The target was a TLDc domain-containing protein from Entamoeba.

Target sequence: MELFENIDGDYQLQFIRDNVHIINNWTGLRCKEILIDSKYDLWVDNKAYVLAHYIYQQKDIVFLLICDQYFFGFFNSQCLQTYSSNNTQYIQKGNEFFSFIIYKEHISPKISEVQFGRTEIIGIPPKEDTEKIFEIKDGMVLDSHLIATFTQDFHKIYGLNNLETNIPLQIKRFIVLKFE

Starting minibinder sequence: MSDSNYSNEEALRRLRRLKGKFKKRGDKSAFIEGFLEELAEKLKDRYPEVADEIERFLDEFFR

Computed backbone of the complex, before any changes:
Amino acid sequence: MELFENIDGDYQLQFIRDNVHIINNWTGLRCKEILIDSKYDLWVDNKAYVLAHYIYQQKDIVFLLICDQYFFGFFNSQCLQTYSSNNTQYIQKGNEFFSFIIYKEHISPKISEVQFGRTEIIGIPPKEDTEKIFEIKDGMVLDSHLIATFTQDFHKIYGLNNLETNIPLQIKRFIVLKFE
Amino acid sequence: MSDSNYSNEEALRRLRRLKGKFKKRGDKSAFIEGFLEELAEKLKDRYPEVADEIERFLDEFFR
């Protein structure tokens, strides 16, 4: 059974399928499931609430942001253990965490570790938040319109010096993948 | 943007994905049950057939 079945004509999923082996090699794991896909699964305005329930207690996951010529993202081995209606819930940094960027053509993929000493990385906004989907602490916010905005410290904390972060970035599609 | 004002046919397609995912996970906790109940309530006015199908899914797999 293929994880990426029935994807003829879905060039964004084909891009992931063709390159997911790179992430398999970095983690020593295999991609087993698409937990959430912004094209189909973000039903309602409080998208962080939906996200929280799709990823609840799922370890070894990738938050993946698709652009035209590359995708980038964040792997964390630790799961969302609790969710709150009042406050952003942070997924703790797992035993393994990294950021990455993978290109369509002729550029080597990049992998970066997080700044030493960071313990809270991935923030899931509260239930009533209709403006954000998730955040990377002190580095990036993905809003409900799939616009990523970055802090001045993004590269210092998360690397990926080749990623352009000086202006807001329109994301084509947001996907969370499960590895095991 | 792309998920605003989706058709009833698209909502039913999303529902099939949702049912498949949560059935596969097998998580029958009150946390997931409560999420599905609230989703049905939020969709009730715009997508009443989808909301009804979520309630049937709850009855079949959670209750």

Every structure and outcome described here was computed, and none was measured.

## Trial 1: G20A and V50G

Binder Gly20, in helix 1, had no steady contact with the target, while binder Val50, in helix 3, rested against target Trp43. Together the substitutions gave a predicted gain and became the baseline. Neither new residue touched the target, but binder Tyr6 picked up target Leu42 and Val44. Alanine generally stabilizes a helix better than glycine, although neither substitution could be credited alone.

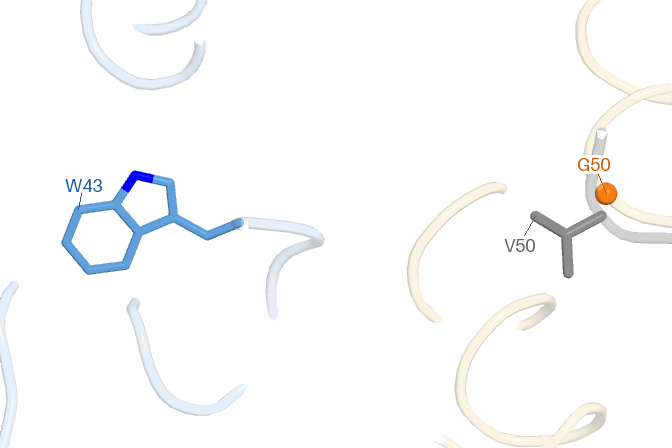
V50G is shown near target Trp43, with the old side chain in gray, the new residue in orange and the target's residues in blue. The close-ups each come from a single predicted structure, whose polar contacts are dashed; the description keeps to bonds found in a majority of the models.

## Trial 2: R17L and E38L

Binder Arg17, in helix 1, lay against target Tyr40 and formed a salt bridge with Asp41. Binder Glu38, in helix 2, hydrogen-bonded to target Tyr49 and paired with Lys127. The variant ranked far worse, and no reliable binding mode emerged. Leucine can form neither salt bridges nor side-chain hydrogen bonds, so the target's charged groups were probably left without partners.

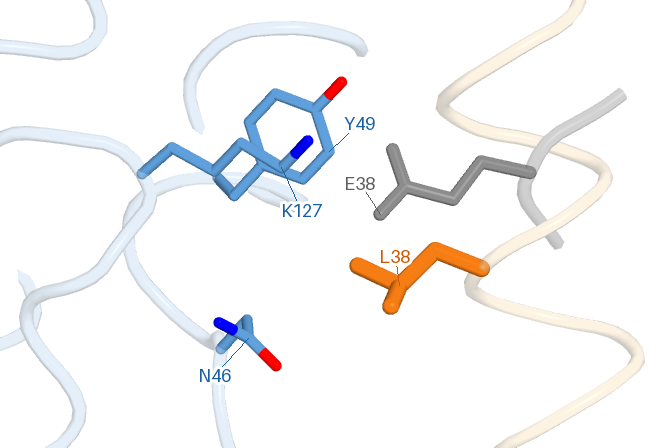
E38L is shown with target Asn46, Tyr49 and Lys127.

## Trial 3: R14Y, R17W and L39F

Binder Arg14, in helix 1, hydrogen-bonded to the backbone of target Lys39 and Asp41, while binder Arg17 paired with Asp41. Binder Leu39, in helix 2, touched target Leu42. The predicted loss was large, and the binder could not be placed with confidence. Rigid aromatic rings may have crowded this target loop while removing the charges that suited it.

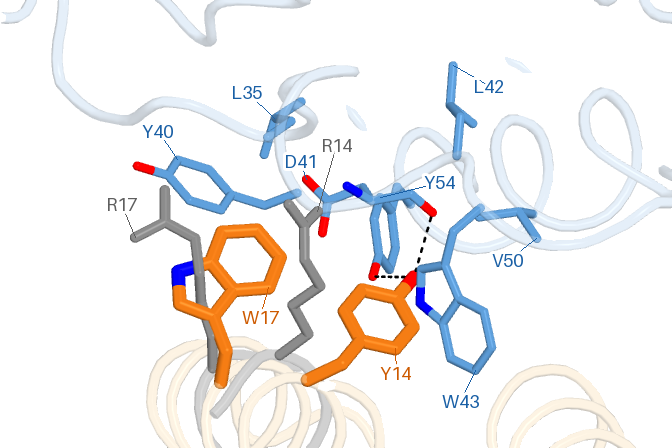
R14Y and R17W are shown with target residues including Tyr40, Asp41, Leu42 and Trp43.

## Trial 4: M1R and R25W

Binder Met1 only grazed target Val44 and Asp45. Binder Arg25, in helix 1, hydrogen-bonded to the backbone of target His53 and Tyr54 and lay against Gln58. This pair underperformed badly in silico, leaving the pose uncertain. Arginine suits the exposed carbonyls at the end of a helix, which tryptophan could hardly satisfy as well, though M1R may also have contributed.

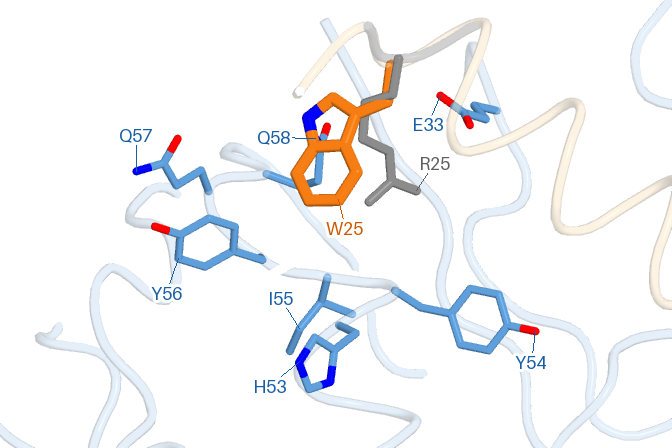
R25W is shown near target His53, Tyr54 and Gln58, with the variant laid onto the earlier design's pose.

## Trial 5: D45G, G50V and E55Q

Binder Asp45, in helix 2, and Gly50 and Glu55, in helix 3, all lacked steady target contacts. The variant ranked about the same, so the baseline was kept. The new residues also stayed clear of the target. Valine's return at no net cost suggested that glycine was not essential at position 50.

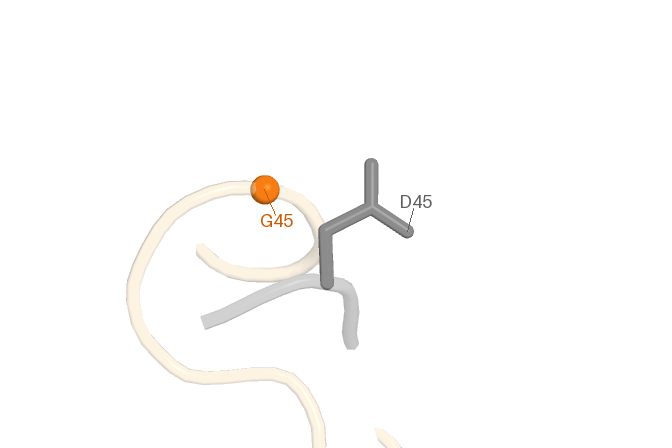
D45G is shown with no target residue close enough to be drawn.

## Trial 6: S4D, N5D and E60D

In the binder's N-terminal loop, Ser4 brushed target Val44, while Asn5 made no steady contact, nor did Glu60 in helix 3. The result was a predicted loss. None of the aspartates engaged the target, the pose shifted, and binder Tyr6 lost target Leu42 and Val44. Neighboring negative charges may have unsettled the loop.

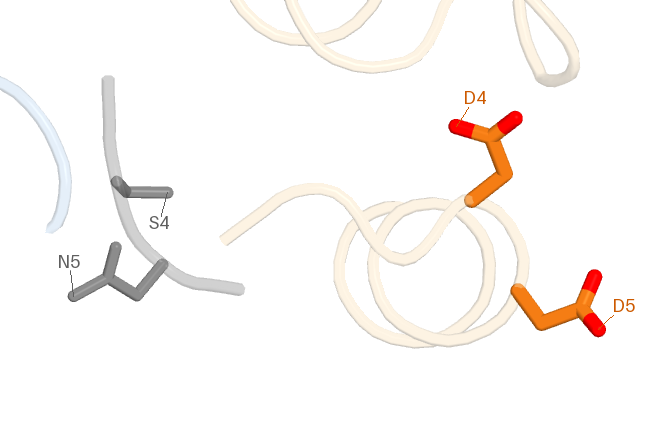
S4D and N5D are shown with the old binder laid onto the new pose and no target residue close enough to be drawn.

## Trial 7: S4D, F31I and E38D

Binder Ser4 lightly touched target Val44, and binder Phe31, in helix 2, lay against target His53, Tyr56 and Tyr83. Binder Glu38 engaged target Tyr49 and Lys127. The variant outperformed the baseline in silico and replaced it, carrying all three substitutions forward.

Binder Asp4 now lay against target Val44 and formed a salt bridge with Lys47. Binder Ile31 touched only target Tyr56, while binder Asp38 kept the hydrogen bond and salt bridge of its predecessor. Binder Leu18 also reached target Tyr54. The shorter side chains may have let the helices settle more snugly, but the credit belonged to the combination.

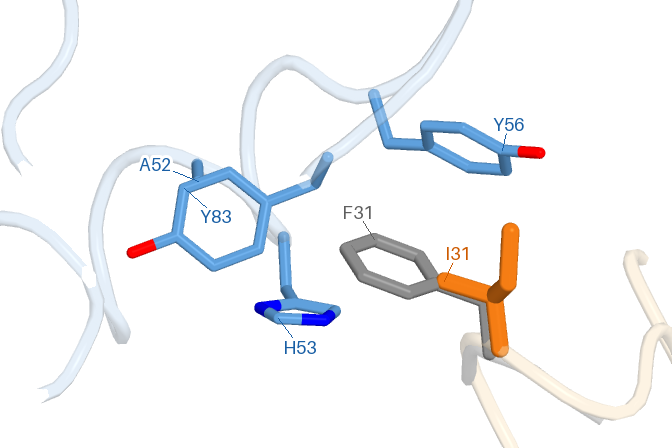
F31I is shown with target Ala52, His53, Tyr56 and Tyr83.

## Trial 8: K24R, I31F and D38E

Binder Lys24, in helix 1, had no steady partner. Binder Ile31 touched target Tyr56, and binder Asp38 engaged target Tyr49 and Lys127. The design ranked far worse, even though Arg24 paired with target Glu33 and Phe31 regained target His53 and Tyr83. Binder Leu18 and Ile32 lost target Tyr54 and Tyr56, respectively, suggesting that the larger side chains interfered with their neighbors' packing.

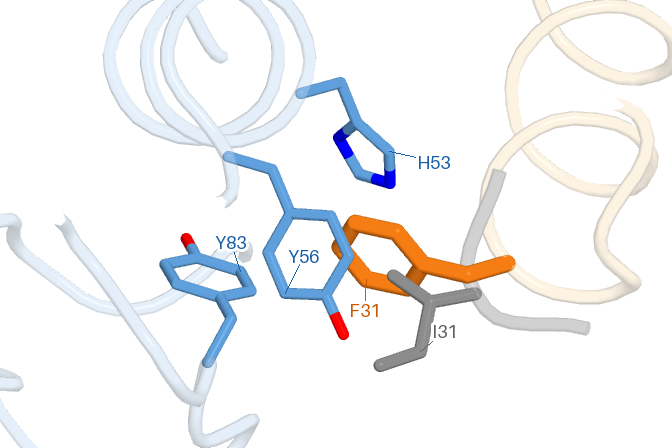
I31F is shown with target His53, Tyr56 and Tyr83.

## Trial 9: S29D and F35I

Binder Ser29, in the loop before helix 2, skimmed target Tyr56. Binder Phe35, within that helix, nestled against target Tyr49, Val50 and His53. A large predicted loss followed, with no trustworthy pose. Isoleucine probably could not cover this patch as a flat ring did, although the new charge at position 29 was another possible cause.

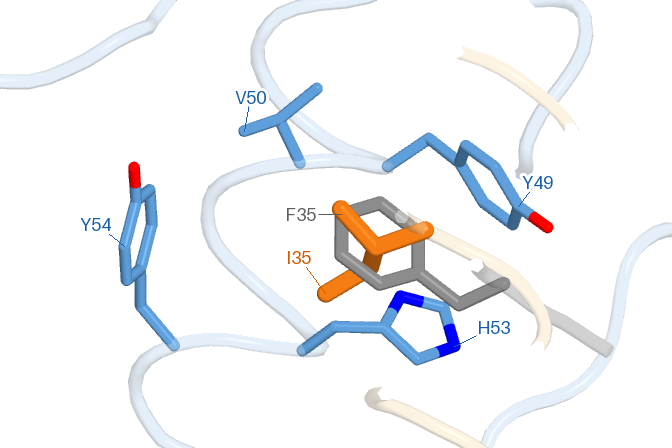
F35I is shown with target Tyr49, Val50, His53 and Tyr54, with the variant laid onto the earlier design's pose.

## Trial 10: I31N and F35H

Binder Ile31 and Phe35 presented a nonpolar face to target Tyr49, Val50, His53 and Tyr56. The variant underperformed by a wide margin in silico, and its placement was unresolved. Histidine preserved a ring, but both replacements were polar and probably costly to bury against this largely aromatic surface.

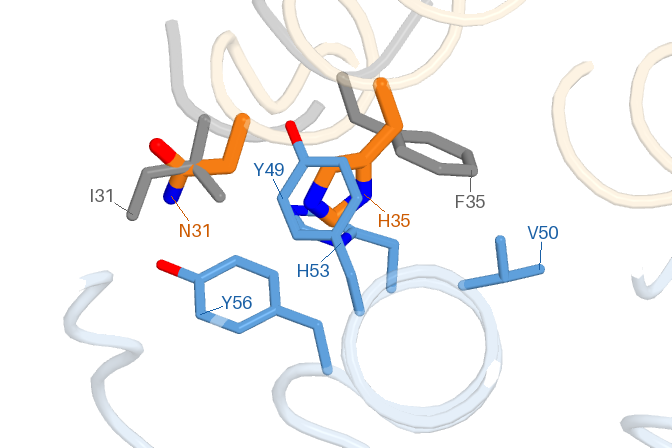
F35H and I31N are shown with target Tyr49, Val50, His53 and Tyr56, with the variant laid onto the earlier design's pose.

## Trial 11: A11L, I31F and D45A

Binder Ala11, in helix 1, and binder Asp45 had no steady target contacts, while binder Ile31 rested on target Tyr56. This combination ranked far worse. Leu11 only grazed target Leu42, and Ala45 found no partner. Phe31 again reached target His53 and Tyr83 while binder Leu18 and Ile32 lost contacts, hinting that the ring could be disruptive even with Asp38 retained.

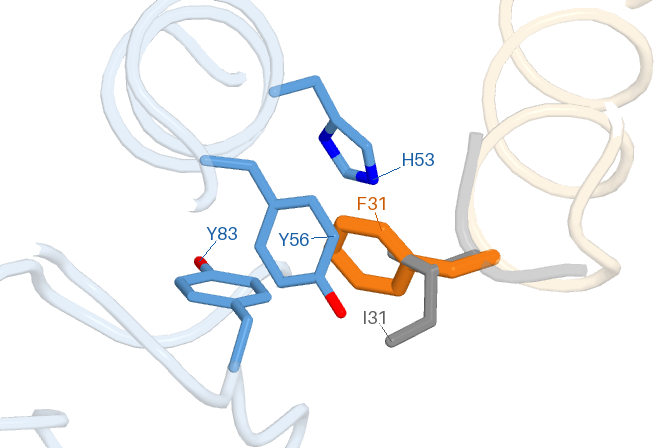
I31F is shown beside target His53, Tyr56 and Tyr83.

## Trial 12: A11L, I31F and D38E

Binder Ala11 stood clear of the target, Ile31 touched target Tyr56, and Asp38 engaged target Tyr49 and Lys127. The predicted loss was large. Phe31 and Glu38 recovered their original contacts, and Leu11 brushed target Trp43. The pose shifted, with binder Tyr6 trading its packing against target Leu42 and Val44 for Trp43. The added bulk may have displaced the binder.

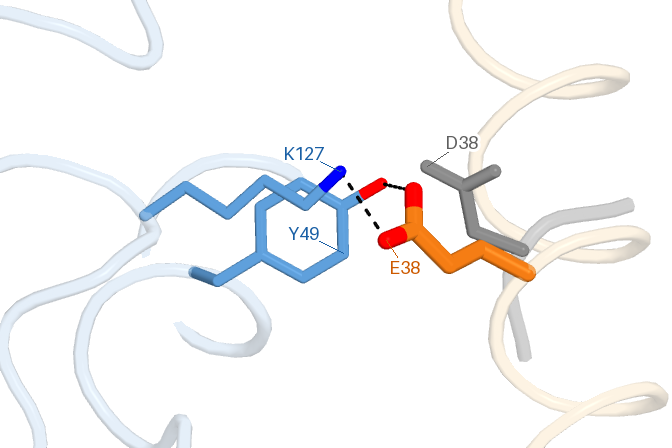
D38E is shown with target Tyr49 and Lys127.

## Trial 13: I31F, E33Q and D38E

Binder Glu33, in helix 2, had no steady partner, whereas binder Ile31 met target Tyr56 and binder Asp38 met target Tyr49 and Lys127. The variant ranked worse. Gln33 made no contact, Phe31 and Glu38 resumed their earlier interactions, and binder Ile32 again lost target Tyr56. The contacts did not explain why this loss was milder than in trials 8 and 12.

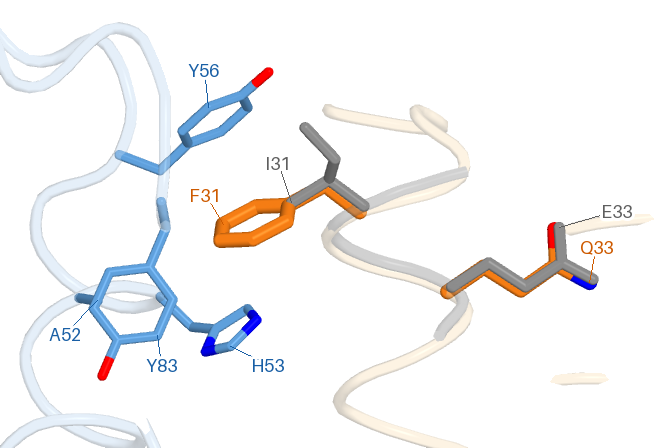
I31F and E33Q are shown with target Ala52, His53, Tyr56 and Tyr83.

## Trial 14: Y6F, R17M and D38E

Binder Tyr6 lay against target Leu42 and Val44 and hydrogen-bonded to the Trp43 backbone. Binder Arg17 engaged target Tyr40 and Asp41, and binder Asp38 engaged target Tyr49 and Lys127. The design underperformed severely in silico. Phe6 kept only target Val44, Met17 kept only its packing against target Tyr40, and Glu38 preserved the polar links. Losing the tyrosine hydroxyl and the arginine charge plausibly loosened the hold on the target loop.

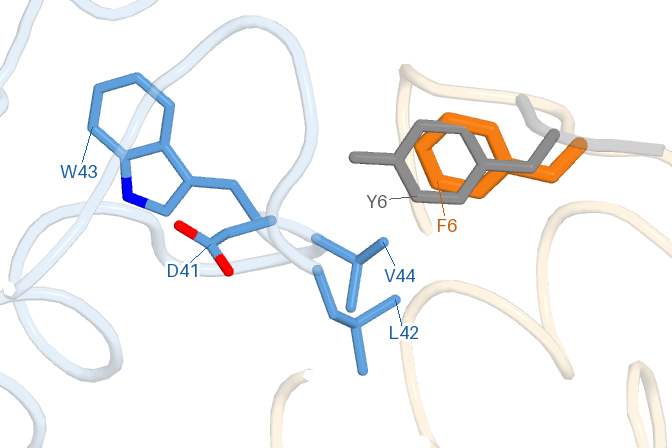
Y6F is shown with target Asp41, Leu42, Trp43 and Val44.

## Trial 15: S2E, R14V and L43A

Binder Ser2 had no steady contact, and binder Leu43, in helix 2, lightly touched target Leu42 and Val44. Binder Arg14 hydrogen-bonded to the backbone of target Lys39 and Asp41. These substitutions brought a large predicted loss. The pose shifted, Val14 leaned on target Trp43, Ala43 grazed that same residue, and Glu2 stayed free. Valine could not replace the arginine's hydrogen bonds, which probably helped position the binder.

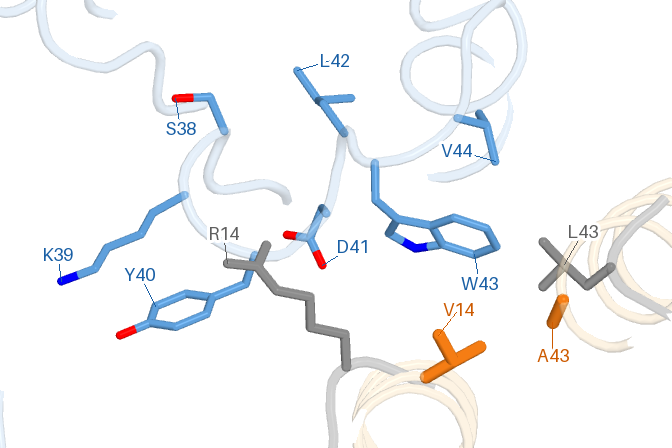
R14V and L43A are shown with the target segment from Ser38 to Val44.

## Trial 16: I31F and D38E

Binder Ile31 contacted target Tyr56, and binder Asp38 contacted target Tyr49 and Lys127. Reverting just these residues ranked far worse. Both larger side chains regained their old contacts, but the pose shifted and binder Tyr6 lost target Leu42 and Val44. With Asp4 retained, this trial showed that Ile31 and Asp38 mattered as a pair, perhaps by allowing a better overall fit, without separating their contributions.

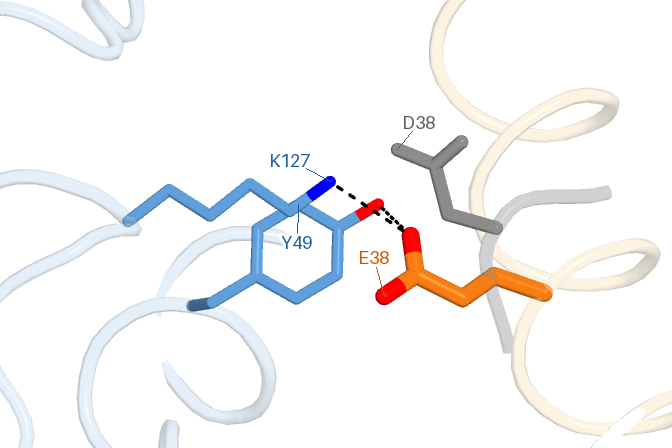
D38E is shown beside target Tyr49 and Lys127.

## Trial 17: L18F, F22N and K42S

In helix 1, binder Leu18 touched target Leu42 and Tyr54, and binder Phe22 touched target His53 and Tyr54. Binder Lys42, in helix 2, skirted target Asp45 and Asn46. The variant greatly underperformed in silico and yielded no dependable pose. Enlarging one nonpolar residue while making its neighbor small and polar likely spoiled the fit around target Tyr54.

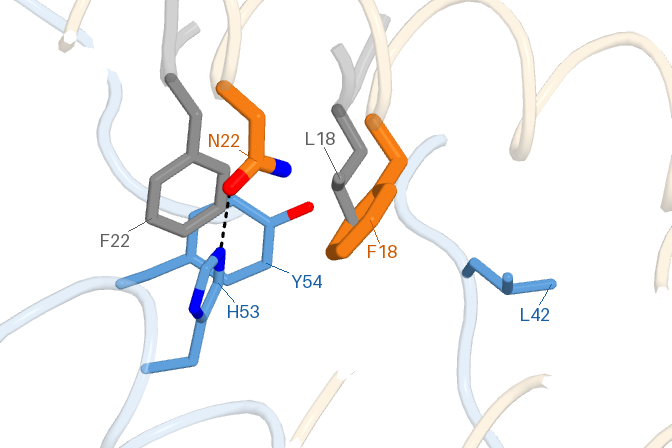
L18F and F22N are shown with target Leu42, His53 and Tyr54.

## Trial 18: K21M, F35L and K42L

Binder Lys21, in helix 1, hydrogen-bonded to the backbone of target Ile34 and Leu35 and paired with Asp41. Binder Phe35 covered target Tyr49, Val50 and His53, while binder Lys42 grazed target Asp45 and Asn46. The predicted loss was large, and the binding mode was uncertain. Methionine lacked lysine's charged amino group and leucine lacked phenylalanine's ring, and either absence could have been responsible.

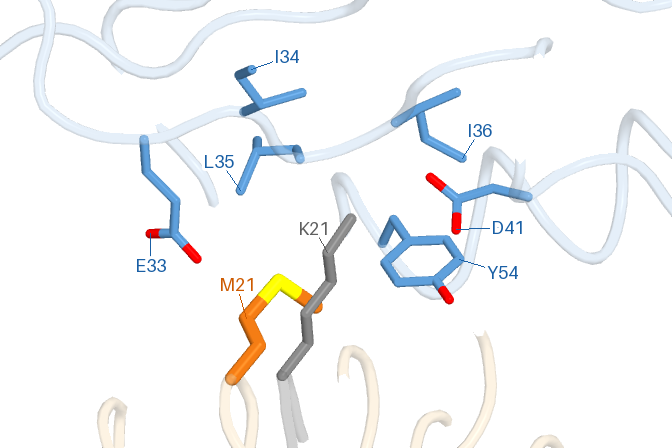
K21M is shown with target residues including Ile34, Leu35, Asp41 and Tyr54.

## The final design

The best design came from trial 7 and carried S4D, G20A, F31I, E38D and V50G. It ranked better than the starting design, and its interface was predicted with confidence.

Final sequence: MSDDNYSNEEALRRLRRLKAKFKKRGDKSAIIEGFLEDLAEKLKDRYPEGADEIERFLDEFFR

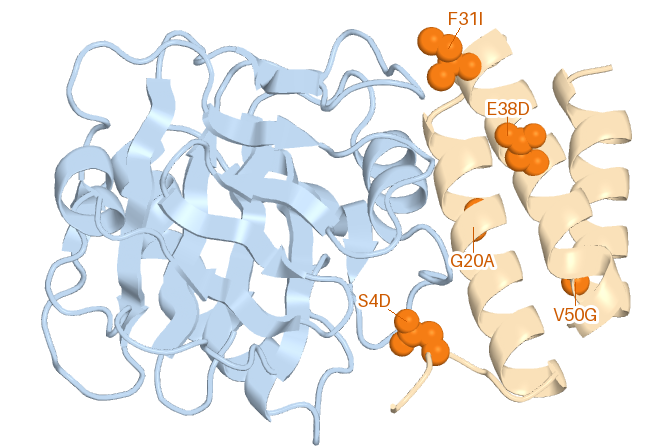
The final complex is shown with the target in pale blue, the binder in pale orange and the side chains that differ from the start as orange spheres.

Because substitutions were always combined, preferences at single positions remained inferences. The predictions favored long, positively charged side chains along binder helix 1: Arg14, Arg17 and Lys21 around target Asp41 and nearby backbone groups, and Arg25 at the backbone of target His53 and Tyr54. Binder Tyr6 supplied both a ring and a hydrogen bond to the target loop from Leu42 to Val44.

Against the target's aromatic surface from Tyr49 to Tyr56, the predictions favored nonpolar residues of the right size: binder Leu18, Phe22, Ile31, Ile32 and Phe35. Short acidic side chains suited the flanking lysines, with binder Asp4 facing target Lys47 and binder Asp38 facing target Lys127 and Tyr49.

The predictions argued against replacing the basic anchors with hydrophobic residues, making the nonpolar face polar, exchanging Phe35, or lengthening positions 31 and 38 together, even when a larger side chain touched more of the target.